User: The target is the anti-sigma F factor antagonist from Clostridium.

Target sequence: MWKIEEVCNVKIIYLDKEFYLDSNEVFEALIKETLEEKNKIVILSLKNIEFINSTMLGEILRFYKELIHSKGELVISSLSEDIRNLLEVTRINKIIKIFESEVEAIEYFKSLDIDYNNIKRDKK

Starting minibinder: SEREKIIQFLLDLLVYYYKMVKETGGEDPIDQLALEILAEALIEERGINATVEEIKKMIERLAKEQ

Modelled complex:
């Protein structure tokens, strides 16, 4: 239901377009596996996803929360126009950072690496 | 109807997130921010009085399901 790639110490998760069939199980597995690893910096790519319902978005928020609590990070990349509009209307884009592509998300994290000894989880 | 679909999506999302918050005790600042952001979105679409009533109904319904 997903593919994982690691680039520059960032985990990129590509959800398959059929993940909606088992979305709860998918996110439970992703959370468990990611929290067991040292690297908790995640790009969730939706490049193959044309549809998200409210349950799936809630599960993404849960994944975000678990990563933040574990001193990691979750960003989203490669949204279709419809999903981008949905995140804007629901204001989830104010909680989770969104990038046009995986490349741009990687560049963001690389820019943080220049000063990674000073990178801290910011206060809310 | 398009607006109504957006409103229903927001309500469904609030229900999902509220259930998740109850599972974890509800004192997490991230949970507070997420609920606040979703409530603000619903207020923008529907107005504060309607939003308050819908949230009250949601909480009452979920309390019965416990």
């Amino acid at each position: 239901m997903w593919k994982i790639e690691e680039v520059c110490n960032v985990k990129i998760i590509y959800l398959d377009k059929e993940f909606y069939l088992d979305s709860n199980e998918v996110f439970e597995a992703l959370i468990k596996e990611t929290l067991e690893e040292k690297n908790k910096i995640v790009i969730l790519s939706l490049k193959n996803i044309e549809f998200i319902n409210s349950t799936m978005l809630g599960e993404i928020l849960r994944f975000y929360k678990e990563l933040i609590h574990s001193k990691g990070e979750l960003v989203i990349s490669s949204l279709s126009e419809d999903i981008r509009n949905l995140l804007e209307v629901t204001r989830i884009n104010k909680i989770i950072k969104i990038f046009e592509s995986e490349v741009e998300a990687i560049e963001y994290f690389k820019s943080l690496d220049i000063d990674y000894n000073n990178i801290k989880r910011d206060k809310k | 109807s398009e607006r109504e679909k957006i409103i229903q999506f927001l309500l469904d999302l609030l229900v999902y997130y509220y259930k998740m918050v109850k599972e974890t005790g509800g004192e997490d600042p991230i949970d507070q921010l997420a609920l606040e952001i979703l409530a603000e979105a619903l207020i923008e679409e529907r107005g504060i009085n309607a939003t308050v009533e819908e949230i009250k109904k949601m909480i009452e319904r979920l309390a019965k399901e416990q």

Expert: All structures and binding outcomes here are computational estimates, and none has been measured.

User: In the binder's first helix, L13 rests against target S54, L57 and T90. Does L13Y make it a worse binder?

Expert: Yes, it is predicted to bind far worse. No reliable bound arrangement emerges, so new contacts are unknown. Tyrosine may be too bulky, and its hydroxyl too polar, for this spot.

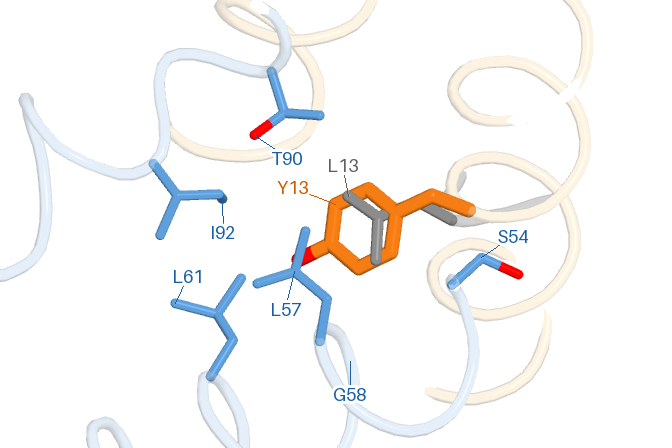
L13Y is shown with the old side chain gray, the new one orange and target residues, including S54, L57 and T90, blue. Here and below, any dashes link polar atoms that lie close in one sampled model; the description keeps to bonds found in a majority of the models.

User: Would L13F, replacing the same leucine, leave binding unaffected?

Expert: No, predicted binding drops. F13 keeps the leucine's partners and adds target G58 and I92, but binder A41 loses target T90. Even without a hydroxyl, the ring probably crowds the site.

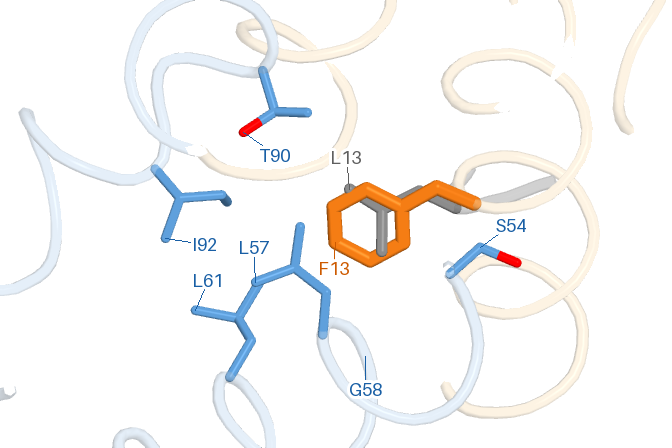
L13F is shown with target S54, L57, G58, T90 and I92.

User: In the second helix, binder D31 forms a salt bridge with target K65. Does D31N weaken the interaction?

Expert: Yes, the modelled interaction weakens greatly, and the binder cannot be placed with confidence. Asparagine is similar in size but neutral, which suggests that the charge pairing matters.

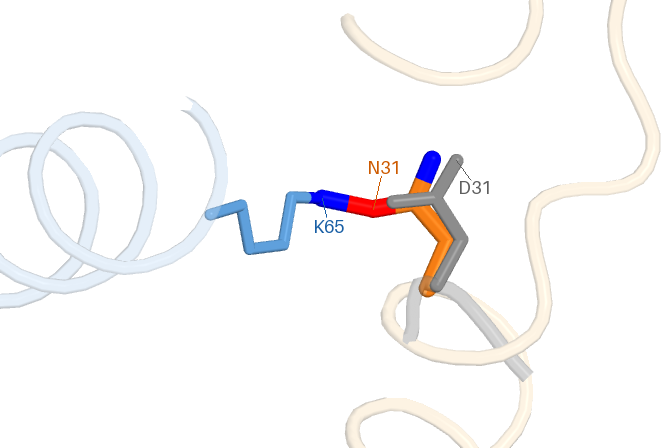
D31N is shown beside target K65.

User: Binder F9, in the first helix, contacts target N53, S54, L57, L86 and T90. Is F9V a gain-of-affinity mutation?

Expert: No, it sharply reduces predicted affinity and leaves the binding mode uncertain. Valine is probably too short to cover the patch that the ring spans.

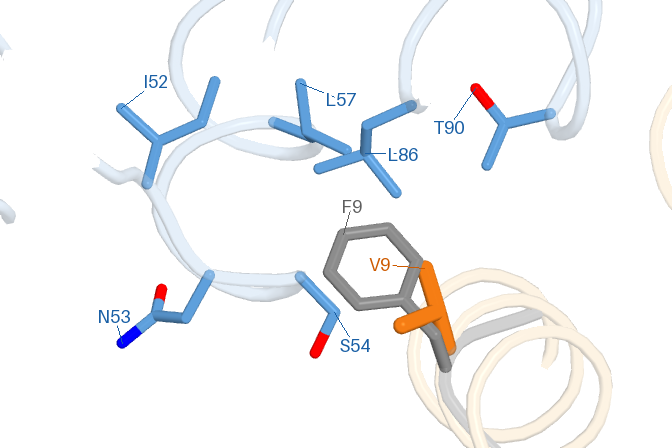
F9V is shown with target N53, S54, L57, L86 and T90.

User: Further along that helix, M20 lies against target R62. Is the M20Q variant a worse binder?

Expert: No, it is expected to bind about the same, so the starting design remains the baseline. Q20 only grazes R62, while binder L33 picks up target I95. The methionine's contact seems dispensable.

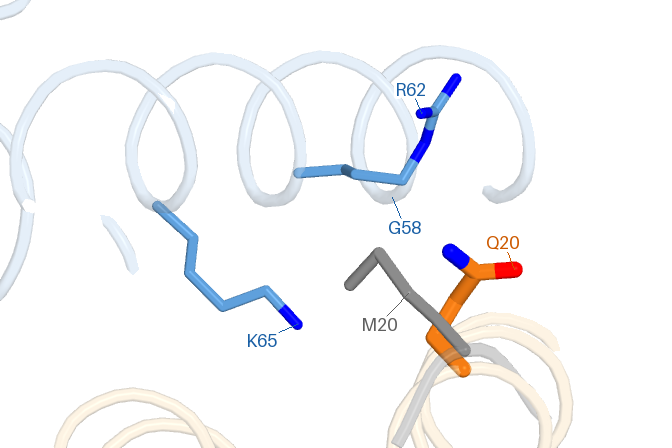
M20Q is shown near target G58, R62 and K65.

User: Binder I37, in the second helix, touches target R91 and I95. Would I37V leave binding unaffected?

Expert: Yes, predicted binding is essentially unaffected, and the mutation is not kept. Valine reaches both partners, and a few contacts appear elsewhere, including a salt bridge from binder D28 to target K65. Isoleucine's extra carbon apparently adds little.

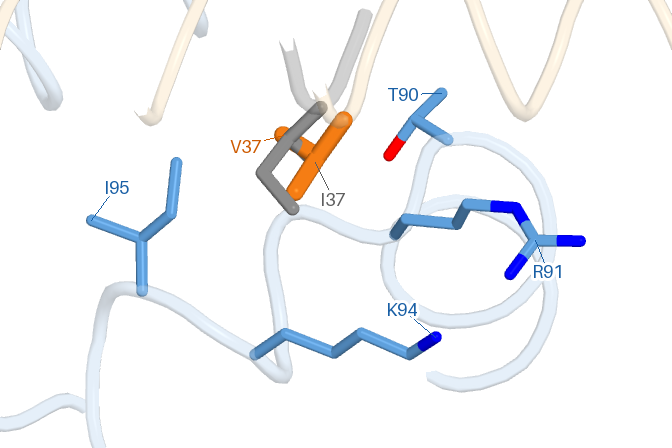
I37V is shown with target T90, R91, K94 and I95.

User: Binder L11, in the first helix, has no lasting contact with the target. Does L11I weaken the interaction?

Expert: No, the predicted interaction tightens greatly, and this variant becomes the baseline. I11 has no lasting contact either. Elsewhere, binder Y16 gains a hydrogen bond to target E59, binder D28 meets target K65, and binder L38 replaces L13 against target T90. The branched side chain may adjust how the helices sit together, but its own contacts do not explain the gain.

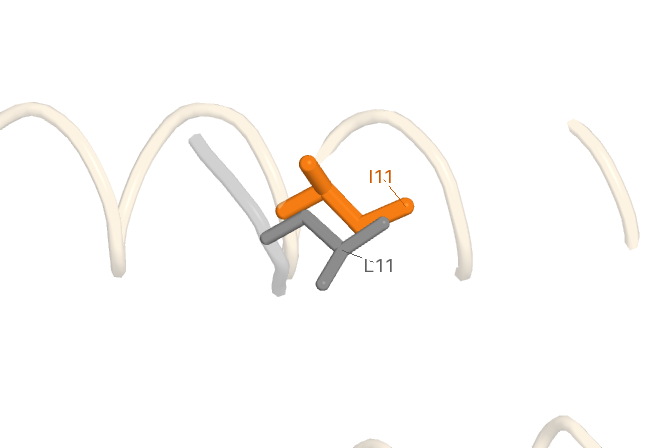
L11I is shown with no target residue close enough to draw.

User: On this baseline, binder F9 still touches target N53, S54, L57, L86 and T90. Does F9A raise affinity?

Expert: No, computed affinity falls steeply, with no dependable docked structure. As with valine, the likely cause is the loss of the ring's broad hydrophobic surface.

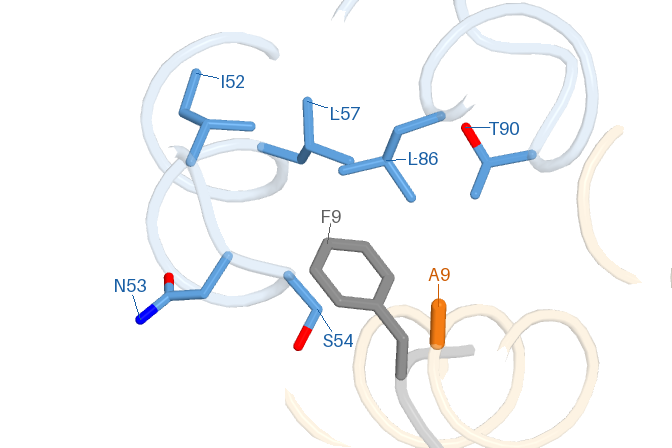
F9A is shown with target N53, S54, L57, L86 and T90.

User: In the first helix, Y16 lies along target T55, G58 and E59, hydrogen bonding to E59. Does Y16S bind worse than the baseline?

Expert: Yes, it is predicted to bind worse. S16 merely brushes T55. Serine retains a hydroxyl but presumably lacks the reach to bring it to E59 or cover the target helix.

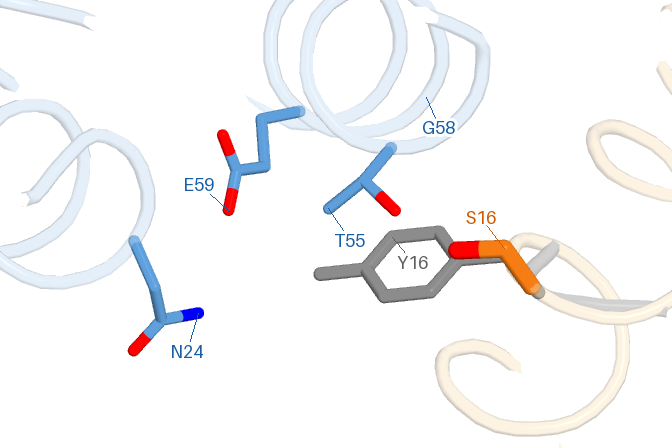
Y16S is shown with target N24, T55, G58 and E59.

User: Binder I37 still contacts target R91 and I95. With L11I present, would I37V leave binding unaffected?

Expert: Yes, modelled binding is again essentially unchanged, and the baseline stays. V37 holds both contacts, so a smaller side chain seems sufficient.

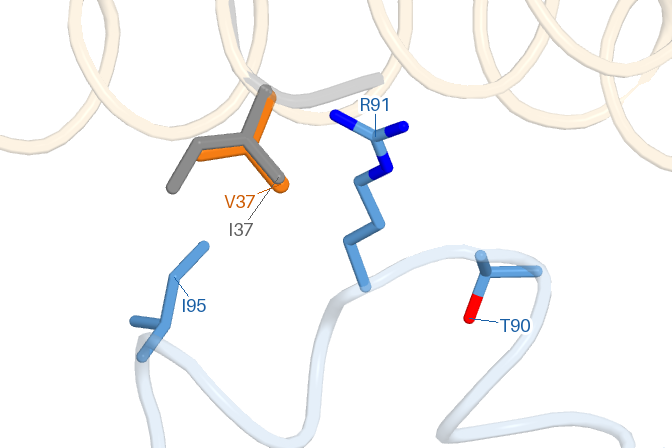
I37V is shown beside target T90, R91 and I95.

User: Does I37T, at that same contact with target R91 and I95, weaken the interaction?

Expert: No, the interaction is predicted to tighten, making L11I/I37T the baseline. T37 touches the same two residues, so the contacts leave the gain unexplained. Threonine is shaped much like valine, which hints that its hydroxyl suits the surroundings of the charged R91.

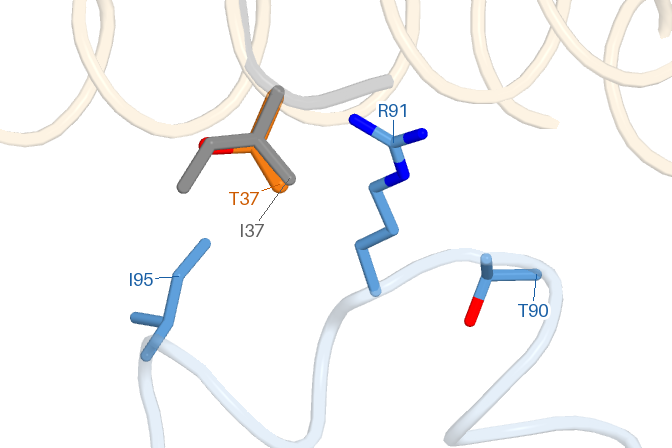
I37T is shown beside target T90, R91 and I95.

User: Binder Y16 still covers target T55, G58 and E59. Is Y16R a gain-of-affinity mutation?

Expert: No, it reduces predicted affinity. R16 contacts and hydrogen bonds to T55 but loses G58 and E59, forming no salt bridge despite E59's opposite charge. Together with the serine result, this suggests that tyrosine's flat ring and the placement of its hydroxyl matter.

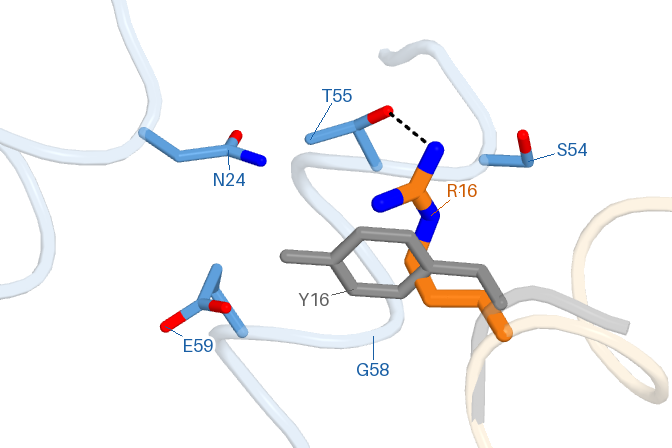
Y16R is shown with target N24, S54, T55, G58 and E59.

User: Its neighbor Y17 sits against target G58 and L61. Is the Y17H variant a worse binder?

Expert: Yes, it is expected to bind far worse. H17 keeps only L61. Binder Y16 also loses its hydrogen bond to target E59, and binder E45 leaves target V89. The smaller, more polar ring probably fills this site poorly, unsettling other contacts.

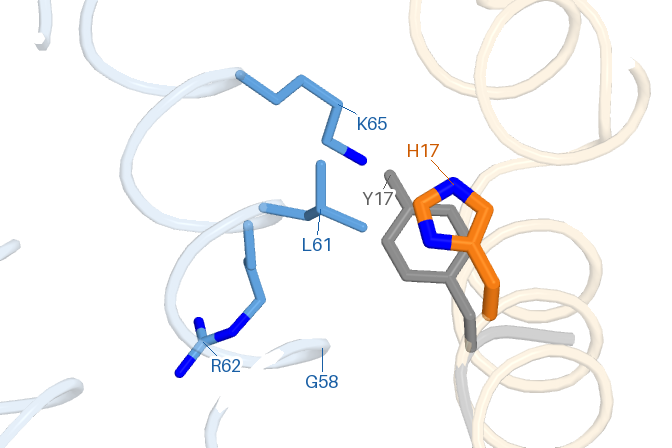
Y17H is shown with target G58, L61, R62 and K65.

User: In the second helix, binder A34 only skims target L61 and I95. Would A34I leave binding unaffected?

Expert: Yes, predicted binding is about the same, so alanine stays. I34 settles against L61, but binder I30 loses target Y64 and binder E45 loses target V89. The gain and losses may cancel.

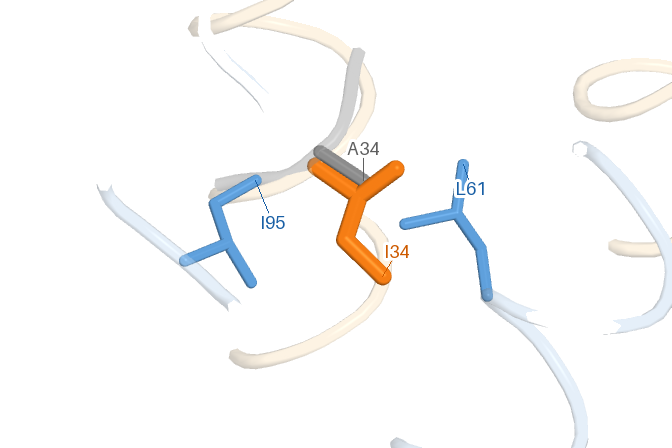
A34I is shown with target L61 and I95.

User: Further along that helix, A41 nestles against target T90 and R91. Does A41L weaken the interaction?

Expert: Yes, the computed interaction is much weaker. L41 keeps both partners, but binder T37 loses R91, binder L38 loses target I92, and the salt bridge from binder E40 to R91 disappears. Leucine probably wedges the helix away from the target.

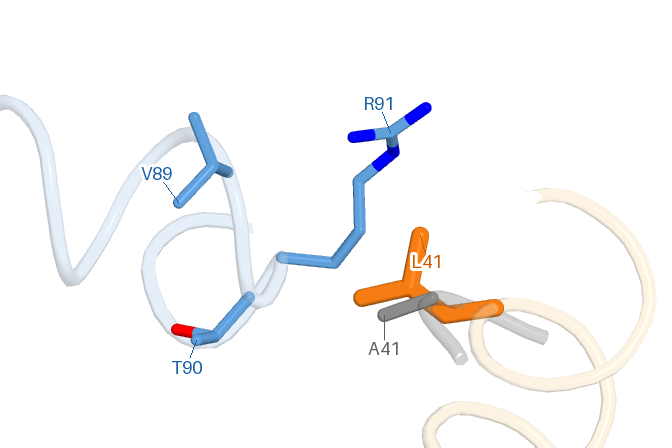
A41L is shown with target V89, T90 and R91.

User: Binder T24, in the first helix, makes faint contact with target K65. Does T24E improve affinity?

Expert: No, predicted affinity is essentially unchanged, and threonine stays. E24 forms salt bridges with target R62 and K65 but also sits near target E66. Repulsion from that like charge, plus the cost of shedding water, may offset the new pairings.

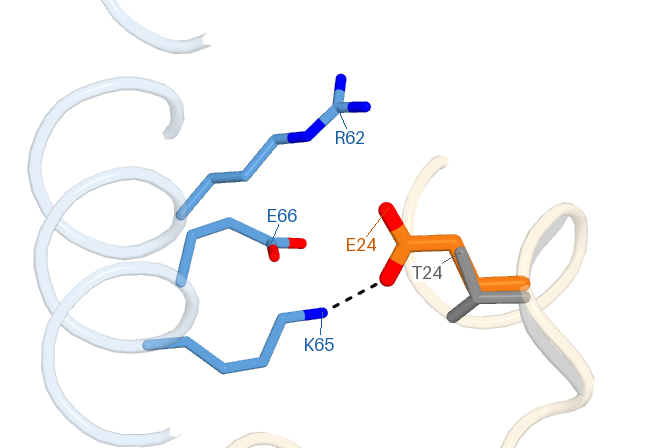
T24E is shown with target R62, K65 and E66.

User: In the baseline, binder L13 touches target S54 and L57. Does L13V make a worse binder?

Expert: No, it is predicted to bind about the same and is not carried forward. V13 keeps both contacts, while binder L33 and A34 settle against target I95 and L61, respectively. This site seems to accept a smaller aliphatic side chain more readily than an aromatic one.

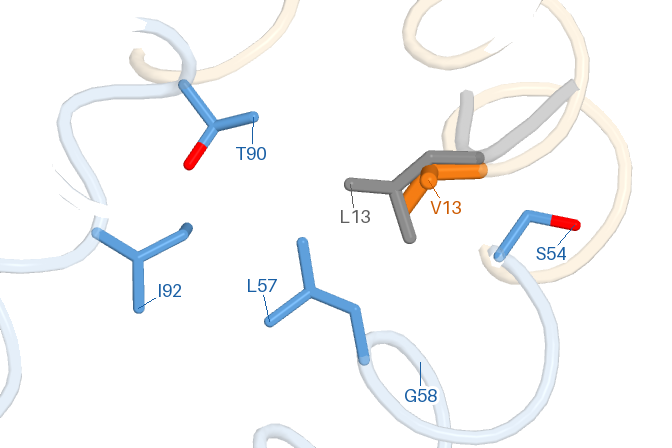
L13V is shown with target S54, L57, G58, T90 and I92.

User: Which design is best overall?

Expert: The best is L11I/I37T, which has a confidently modelled interface and is predicted to bind far better than the starting design.

Final sequence: SEREKIIQFLIDLLVYYYKMVKETGGEDPIDQLALETLAEALIEERGINATVEEIKKMIERLAKEQ

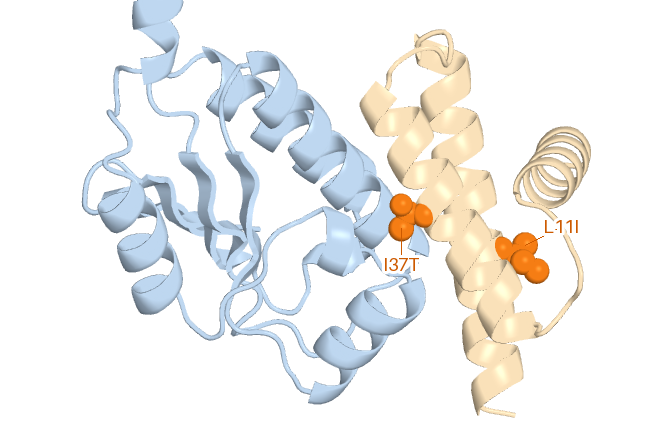
The final complex is shown with the target pale blue, the binder pale orange and the L11I/I37T side chains as orange spheres.

User: What does this target want from a binder?

Expert: On the binder's first helix, the predictions favor large aromatics: F9 against target L57 and L86, Y16 along target T55, G58 and E59, and Y17 against target G58 and L61. Among them, position 13 does best with leucine or valine. Isoleucine is favored at 11, apparently through an indirect effect.

On the second helix, they favor a negative charge at 31 facing target K65, threonine at 37 beside target R91 and I95, and a small alanine at 41 against target T90 and R91. Binder positions 20, 24 and 34 tolerate the mutations tried, without predicted benefit.

The predictions argue against shrinking the three aromatics, putting arginine at 16 or a ring at 13, neutralizing D31, and adding bulk at 41. Extra contacts alone do not ensure better predicted binding, especially when they displace others or sit beside a like charge.